Designing a nanobody against a DUF5340 domain-containing protein

The target, a DUF5340 domain-containing protein from Acaryochloridaceae: MGIVPLPSHVHYKVLLQILERQTLPSLNPMSGEYAQAQQVVVSLRKALAHQKNLEDQCHRLERRVEHRWFLNDAPTPEQPN

The starting nanobody, numbered sequentially along the chain: QVQLQESGGGLVQAGGSLRLSCAASGRTDSLNVMGWFRQAPGKEREFVAAVWWANGNTYNADSVKGRFTISRDNAKNTVSLQMNSLKPEDTAVYYCAASKDGSPREEAADYWGQGTQVTVSS

This is the structural model for those sequences.
């Protein structure tokens, strides 16, 4: 198998949404805590950008990327119903 | 290194508007927050407004809230300050500043511009 498993982009988006919509508004913009939270936002955006670059490299090498939601992503053996 | 260059200062009537710009050049990929400070004659330099690079969040000092708007343009290396409803007490030298950490405080600034004069007449 030539599959390259990577985290889902949605995982990055959820973390950024929590930070931007909940964490940052709870902090004083002049505080050290706010400055640190903004650094976390920067780091997550850079990590996602690097992952997208890795995905592009994989595609150029004709390797399939598979986005994973869970560490143990096994097929469901039976259908419900 | 990073260089900051302000532009757009000048003389304006009270009630008028002025737009300042600050262009960042050099190794700007490490910048986190940019903003404006001002210093009136005989006074300490004071915070005016800031914008965070990663998400565009802004914060204004109470004295300019509702009158000044900080923004960054599409290039991400230029920050602007739109100043409306100007008052004589807004007369000052305006300095662009930038920080590599996320703090907009004066003591956290890593880079400073040379300043641009804004004069608001009656």

Every structure and binding outcome here comes from computation, not experiment.

Problem: What does P104→I do in the nanobody's CDR3, with the starting design as the reference?

Solution: Predicted affinity decreases. P104 rests against the target's M30, whereas the variant cannot be placed reliably. Isoleucine is also nonpolar, so the loop may depend on proline's rigid ring.

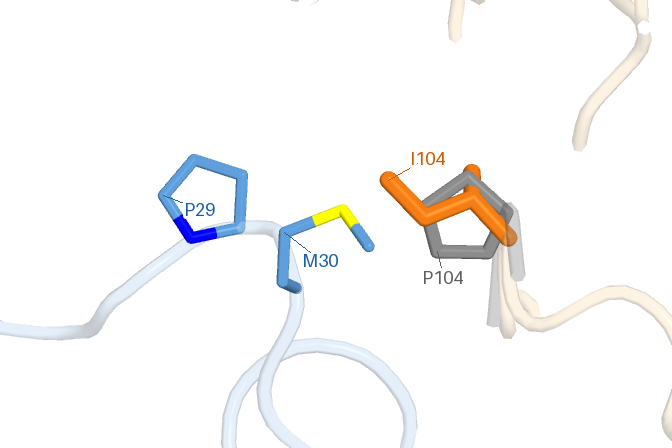
P104→I near the target's P29 and M30, with the old side chain gray, the new one orange and target residues blue. The close-ups each come from a single predicted structure, whose polar contacts are dashed; the text follows the consensus of the predictions, so the two can differ.

Problem: How does A54→V in CDR2 fare?

Solution: Predicted affinity holds about level. A54 makes a backbone hydrogen bond to the target's R45, while valine lies against V41, V42 and R45. Trading a polar contact for nonpolar ones seems to break even, and the reference stays.

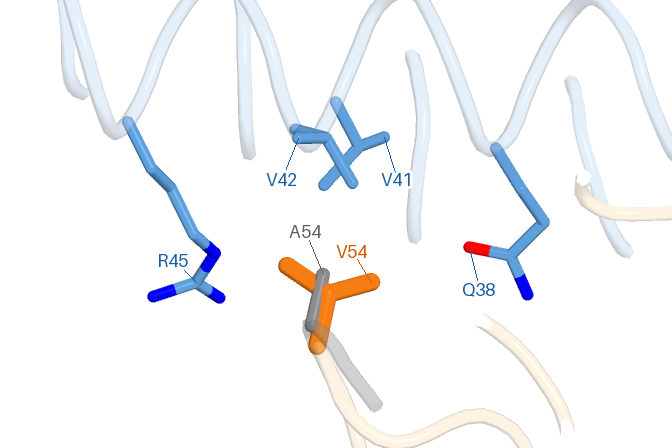
A54→V beside the target's Q38, V41, V42 and R45.

Problem: What happens when N55→L and N57→Q are combined in CDR2?

Solution: Predicted affinity decreases. The two asparagines hydrogen-bond to the target's Q38 and Y34, respectively, and the variant has no dependable binding mode. Leucine removes one amide and glutamine pushes the other farther out, but their effects cannot be separated here.

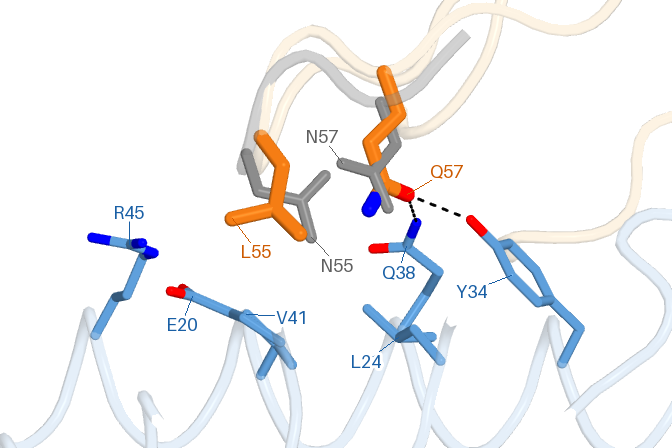
N55→L and N57→Q near the target's E20, Y34, Q38 and V41.

Problem: Does G102→A in CDR3 make a difference?

Solution: There is little change in predicted affinity. Glycine only grazes the target's A35 and Q39, and alanine's methyl group meets both more fully. It fits without clear benefit and is not kept.

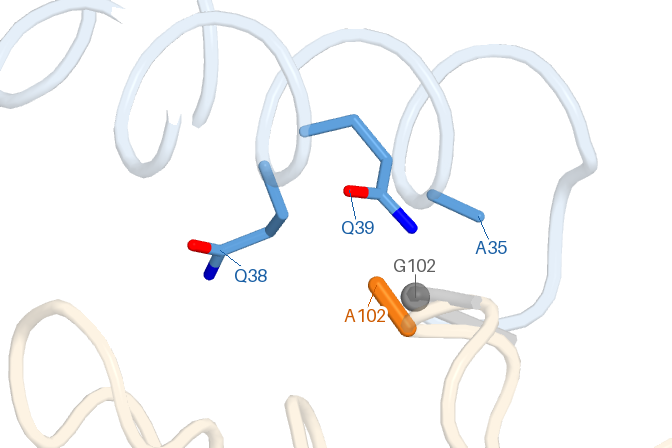
G102→A facing the target's A35, Q38 and Q39.

Problem: What follows from N32→Y in CDR1?

Solution: The variant's predicted affinity decreases. N32 hydrogen-bonds to the target's Q39, and with tyrosine the docking becomes uncertain. The ring may be too large to sit so near the target's helix.

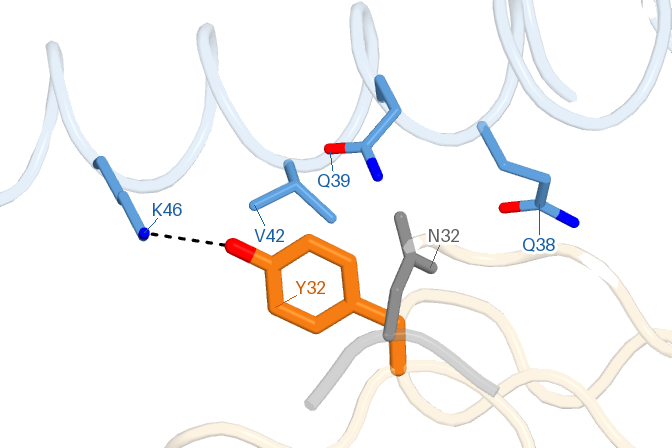
N32→Y near the target's Q38, Q39, V42 and K46.

Problem: What is the effect of D101→T in CDR3?

Solution: Predicted affinity is essentially unchanged, so aspartate stays. Both residues merely brush the target's Q39, suggesting that the negative charge contributes little.

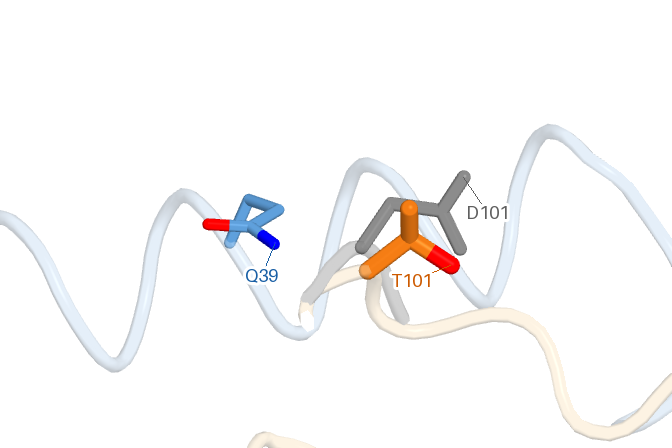
D101→T beside the target's Q39.

Problem: And D101→Y at the same position?

Solution: Predicted affinity decreases. Aspartate's light contact with the target's Q39 gives way to a poorly defined complex. Since threonine is tolerated, bulk is a likelier cause than lost charge.

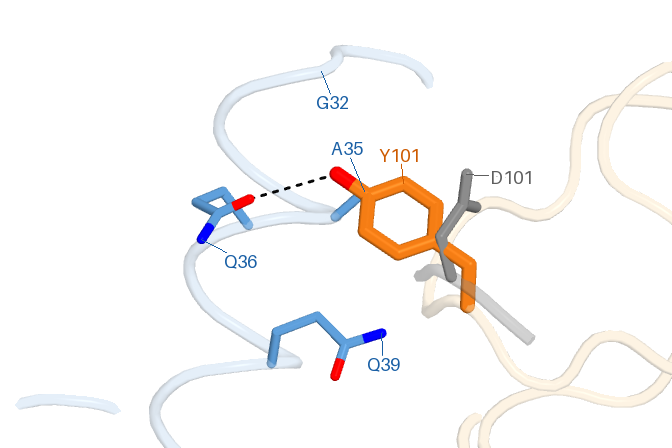
D101→Y near the target's A35, Q36 and Q39.

Problem: How does the design respond to G102→L?

Solution: Predicted affinity decreases sharply. Glycine skims the target's A35 and Q39, but with leucine no convincing arrangement emerges. The gap apparently holds alanine's methyl group and not much more.

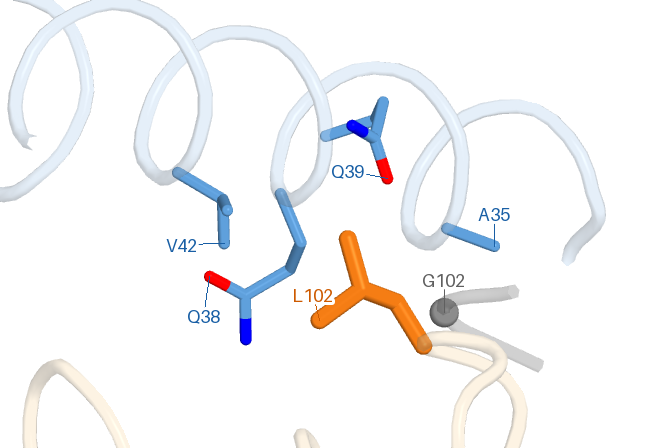
G102→L facing the target's A35, Q38, Q39 and V42.

Problem: What do K100→Q and S103→T do together in CDR3?

Solution: They bring a large decrease in predicted affinity. In the reference, K100 bonds through its backbone to the target's Q39, and S103 lightly contacts A35. The variant has no reliable placement. Glutamine could in principle keep a backbone bond, so an altered loop shape is plausible, though neither replacement can be singled out.

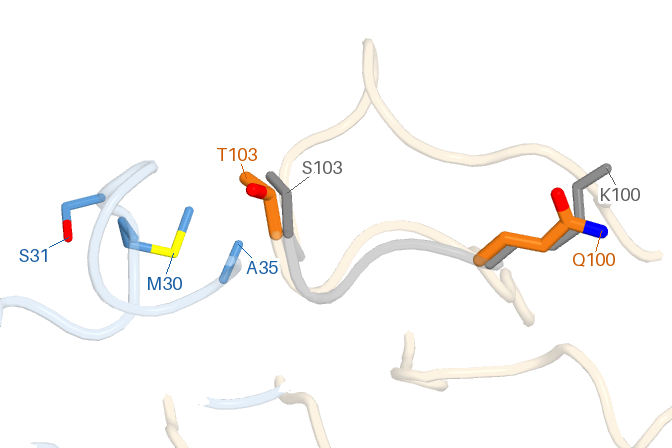
K100→Q and S103→T laid onto the reference's pose, near the target's M30, S31 and A35.

Problem: What comes of pairing N32→V with A54→V?

Solution: Predicted affinity increases. V32 gives up asparagine's hydrogen bond and only grazes the target's Q39, while V54 again exchanges its bond to R45 for contact with V41, V42 and R45. Because A54→V alone is neutral, V32 seems to matter, by itself or through the pairing. Compact nonpolar side chains may suit this valine-bearing stretch of helix. Both replacements enter the new reference.

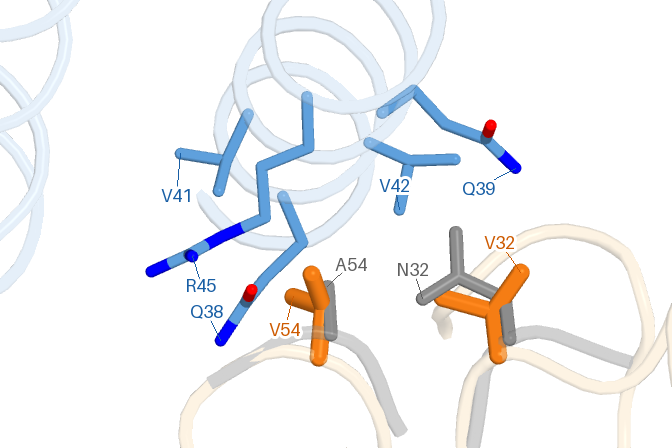
N32→V and A54→V beside the target's Q39, V41, V42 and R45.

Problem: Starting from this reference, what does N57→D do?

Solution: Predicted affinity decreases. Aspartate keeps the hydrogen bond to the target's Y34, but the nanobody's V54 loses contact with the target's V41. Swapping a neutral amide for a charge that cannot donate hydrogen bonds may nudge CDR2 out of position.

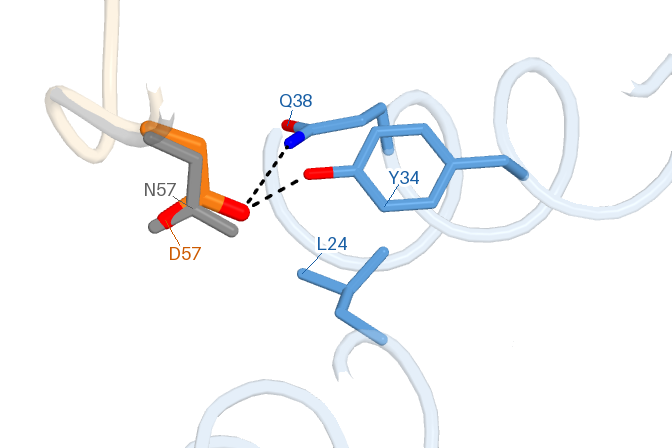
N57→D near the target's L24, Y34 and Q38.

Problem: How does Y59→E in CDR2 fare alongside D101→Y?

Solution: Predicted affinity decreases steeply. In the reference, Y59 covers the target's P29 and M30, and D101 now makes a backbone hydrogen bond to Q39. The variant's position is unresolved. Glutamate seems a poor partner for that nonpolar loop, but D101→Y is unfavorable alone in the starting design, so the blame cannot be divided.

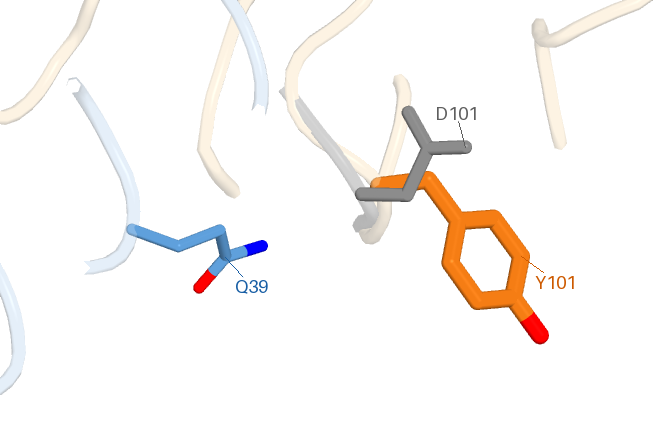
D101→Y from this variant, laid onto the reference's pose beside the target's Q39.

Problem: What does N55→L do by itself in the current reference?

Solution: Predicted affinity increases, and the replacement is carried forward. Leucine gives up the hydrogen bond to the target's Q38 and settles against E20 and V41, probably using the nonpolar stem of the glutamate. The nanobody's N57 takes over bonding to Q38, its V32 reaches the target's V42, and its P104 reaches P29. Meanwhile, its F47 and W52 lose contact with the target's M30 and P29, respectively. The earlier loss with L55 may therefore reflect N57→Q, or the absence of the two new valines.

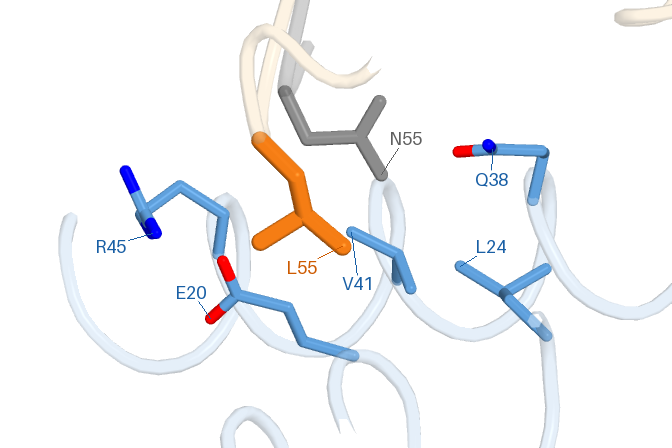
N55→L among the target's E20, L24, Q38, V41 and R45.

Problem: What about M34→S in the nanobody's CDR1?

Solution: Predicted affinity increases, making this variant the reference. Neither methionine nor serine touches the target consistently, so the contacts do not explain the gain. An indirect effect on loop shape is possible.

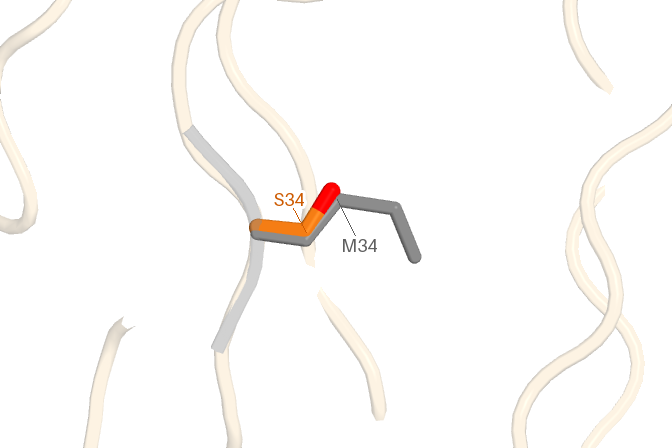
M34→S in the nanobody, with no target residue close enough to be drawn.

Problem: What results from V32→S together with N57→W?

Solution: The decrease in predicted affinity is large. V32 leans on the target's V42 and N57 hydrogen-bonds to Y34 and Q38, whereas the variant finds no trustworthy fit. Serine offers less nonpolar surface and tryptophan is much bulkier than asparagine, so either could be responsible.

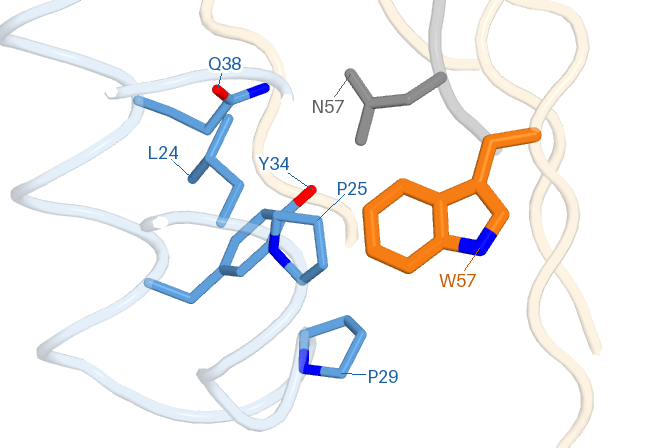
N57→W from this variant, near the target's L24, P29, Y34 and Q38.

Problem: How do L55→I and N57→H work in combination?

Solution: Predicted affinity decreases greatly. Isoleucine keeps leucine's contacts with the target's E20 and V41. Histidine retains the bond to Y34 and adds contact with E20 and L24, but loses the bond to Q38, and the nanobody's V54 parts from the target's V42. The added contacts apparently fail to compensate, although the two replacements remain entangled.

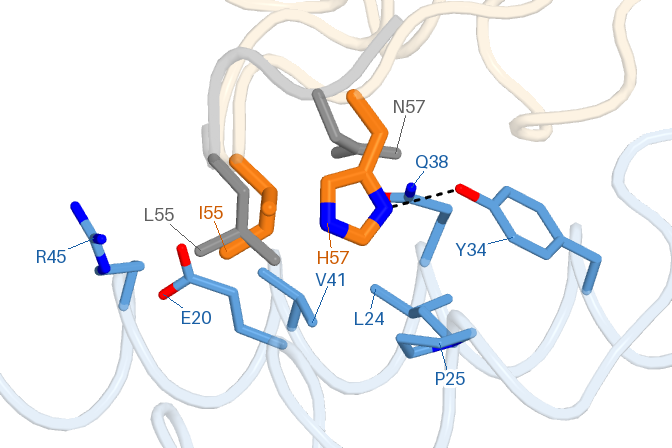
L55→I and N57→H near the target's E20, L24, Y34, Q38 and V41.

The best design carries N32→V, M34→S, A54→V and N55→L. Its interface is modelled with confidence, and its predicted affinity is far above that of the start.

Its sequence: QVQLQESGGGLVQAGGSLRLSCAASGRTDSLVVSGWFRQAPGKEREFVAAVWWVLGNTYNADSVKGRFTISRDNAKNTVSLQMNSLKPEDTAVYYCAASKDGSPREEAADYWGQGTQVTVSS

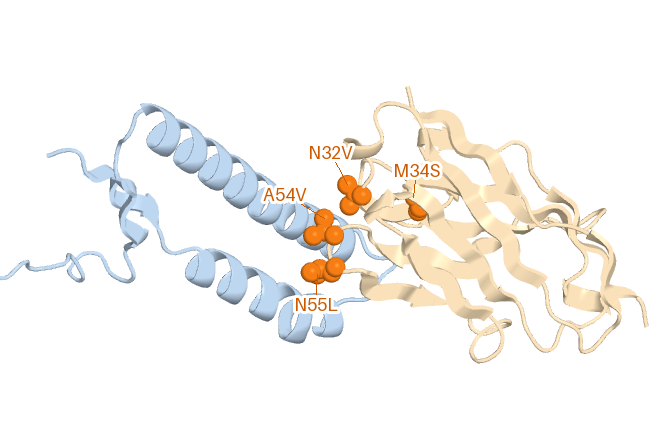
The whole final complex, with the target pale blue, the nanobody pale orange and side chains that differ from the start as orange spheres.

For this target, the predictions favor modest nonpolar side chains around its helical V41 and V42, supplied by the nanobody's V32, V54 and L55, with the leucine also reaching the target's E20. Beside them, they favor a small neutral amide at nanobody position 57, bonding to the target's Y34 and Q38. Every variant that replaces this asparagine fares worse, though only aspartate is tried alone.

The nanobody's W52, never varied, lies against the target's Y34 and Q38, while the rings of its Y59 and P104 cover the target's P29 and M30. The backbones of its K100 and D101 bond to the target's Q39, and serine is preferred to methionine at nanobody position 34, away from the interface. The predictions argue against bulky side chains at nanobody positions 32, 101 and 102, a negative charge at 57, and exchanging the proline at 104 for isoleucine.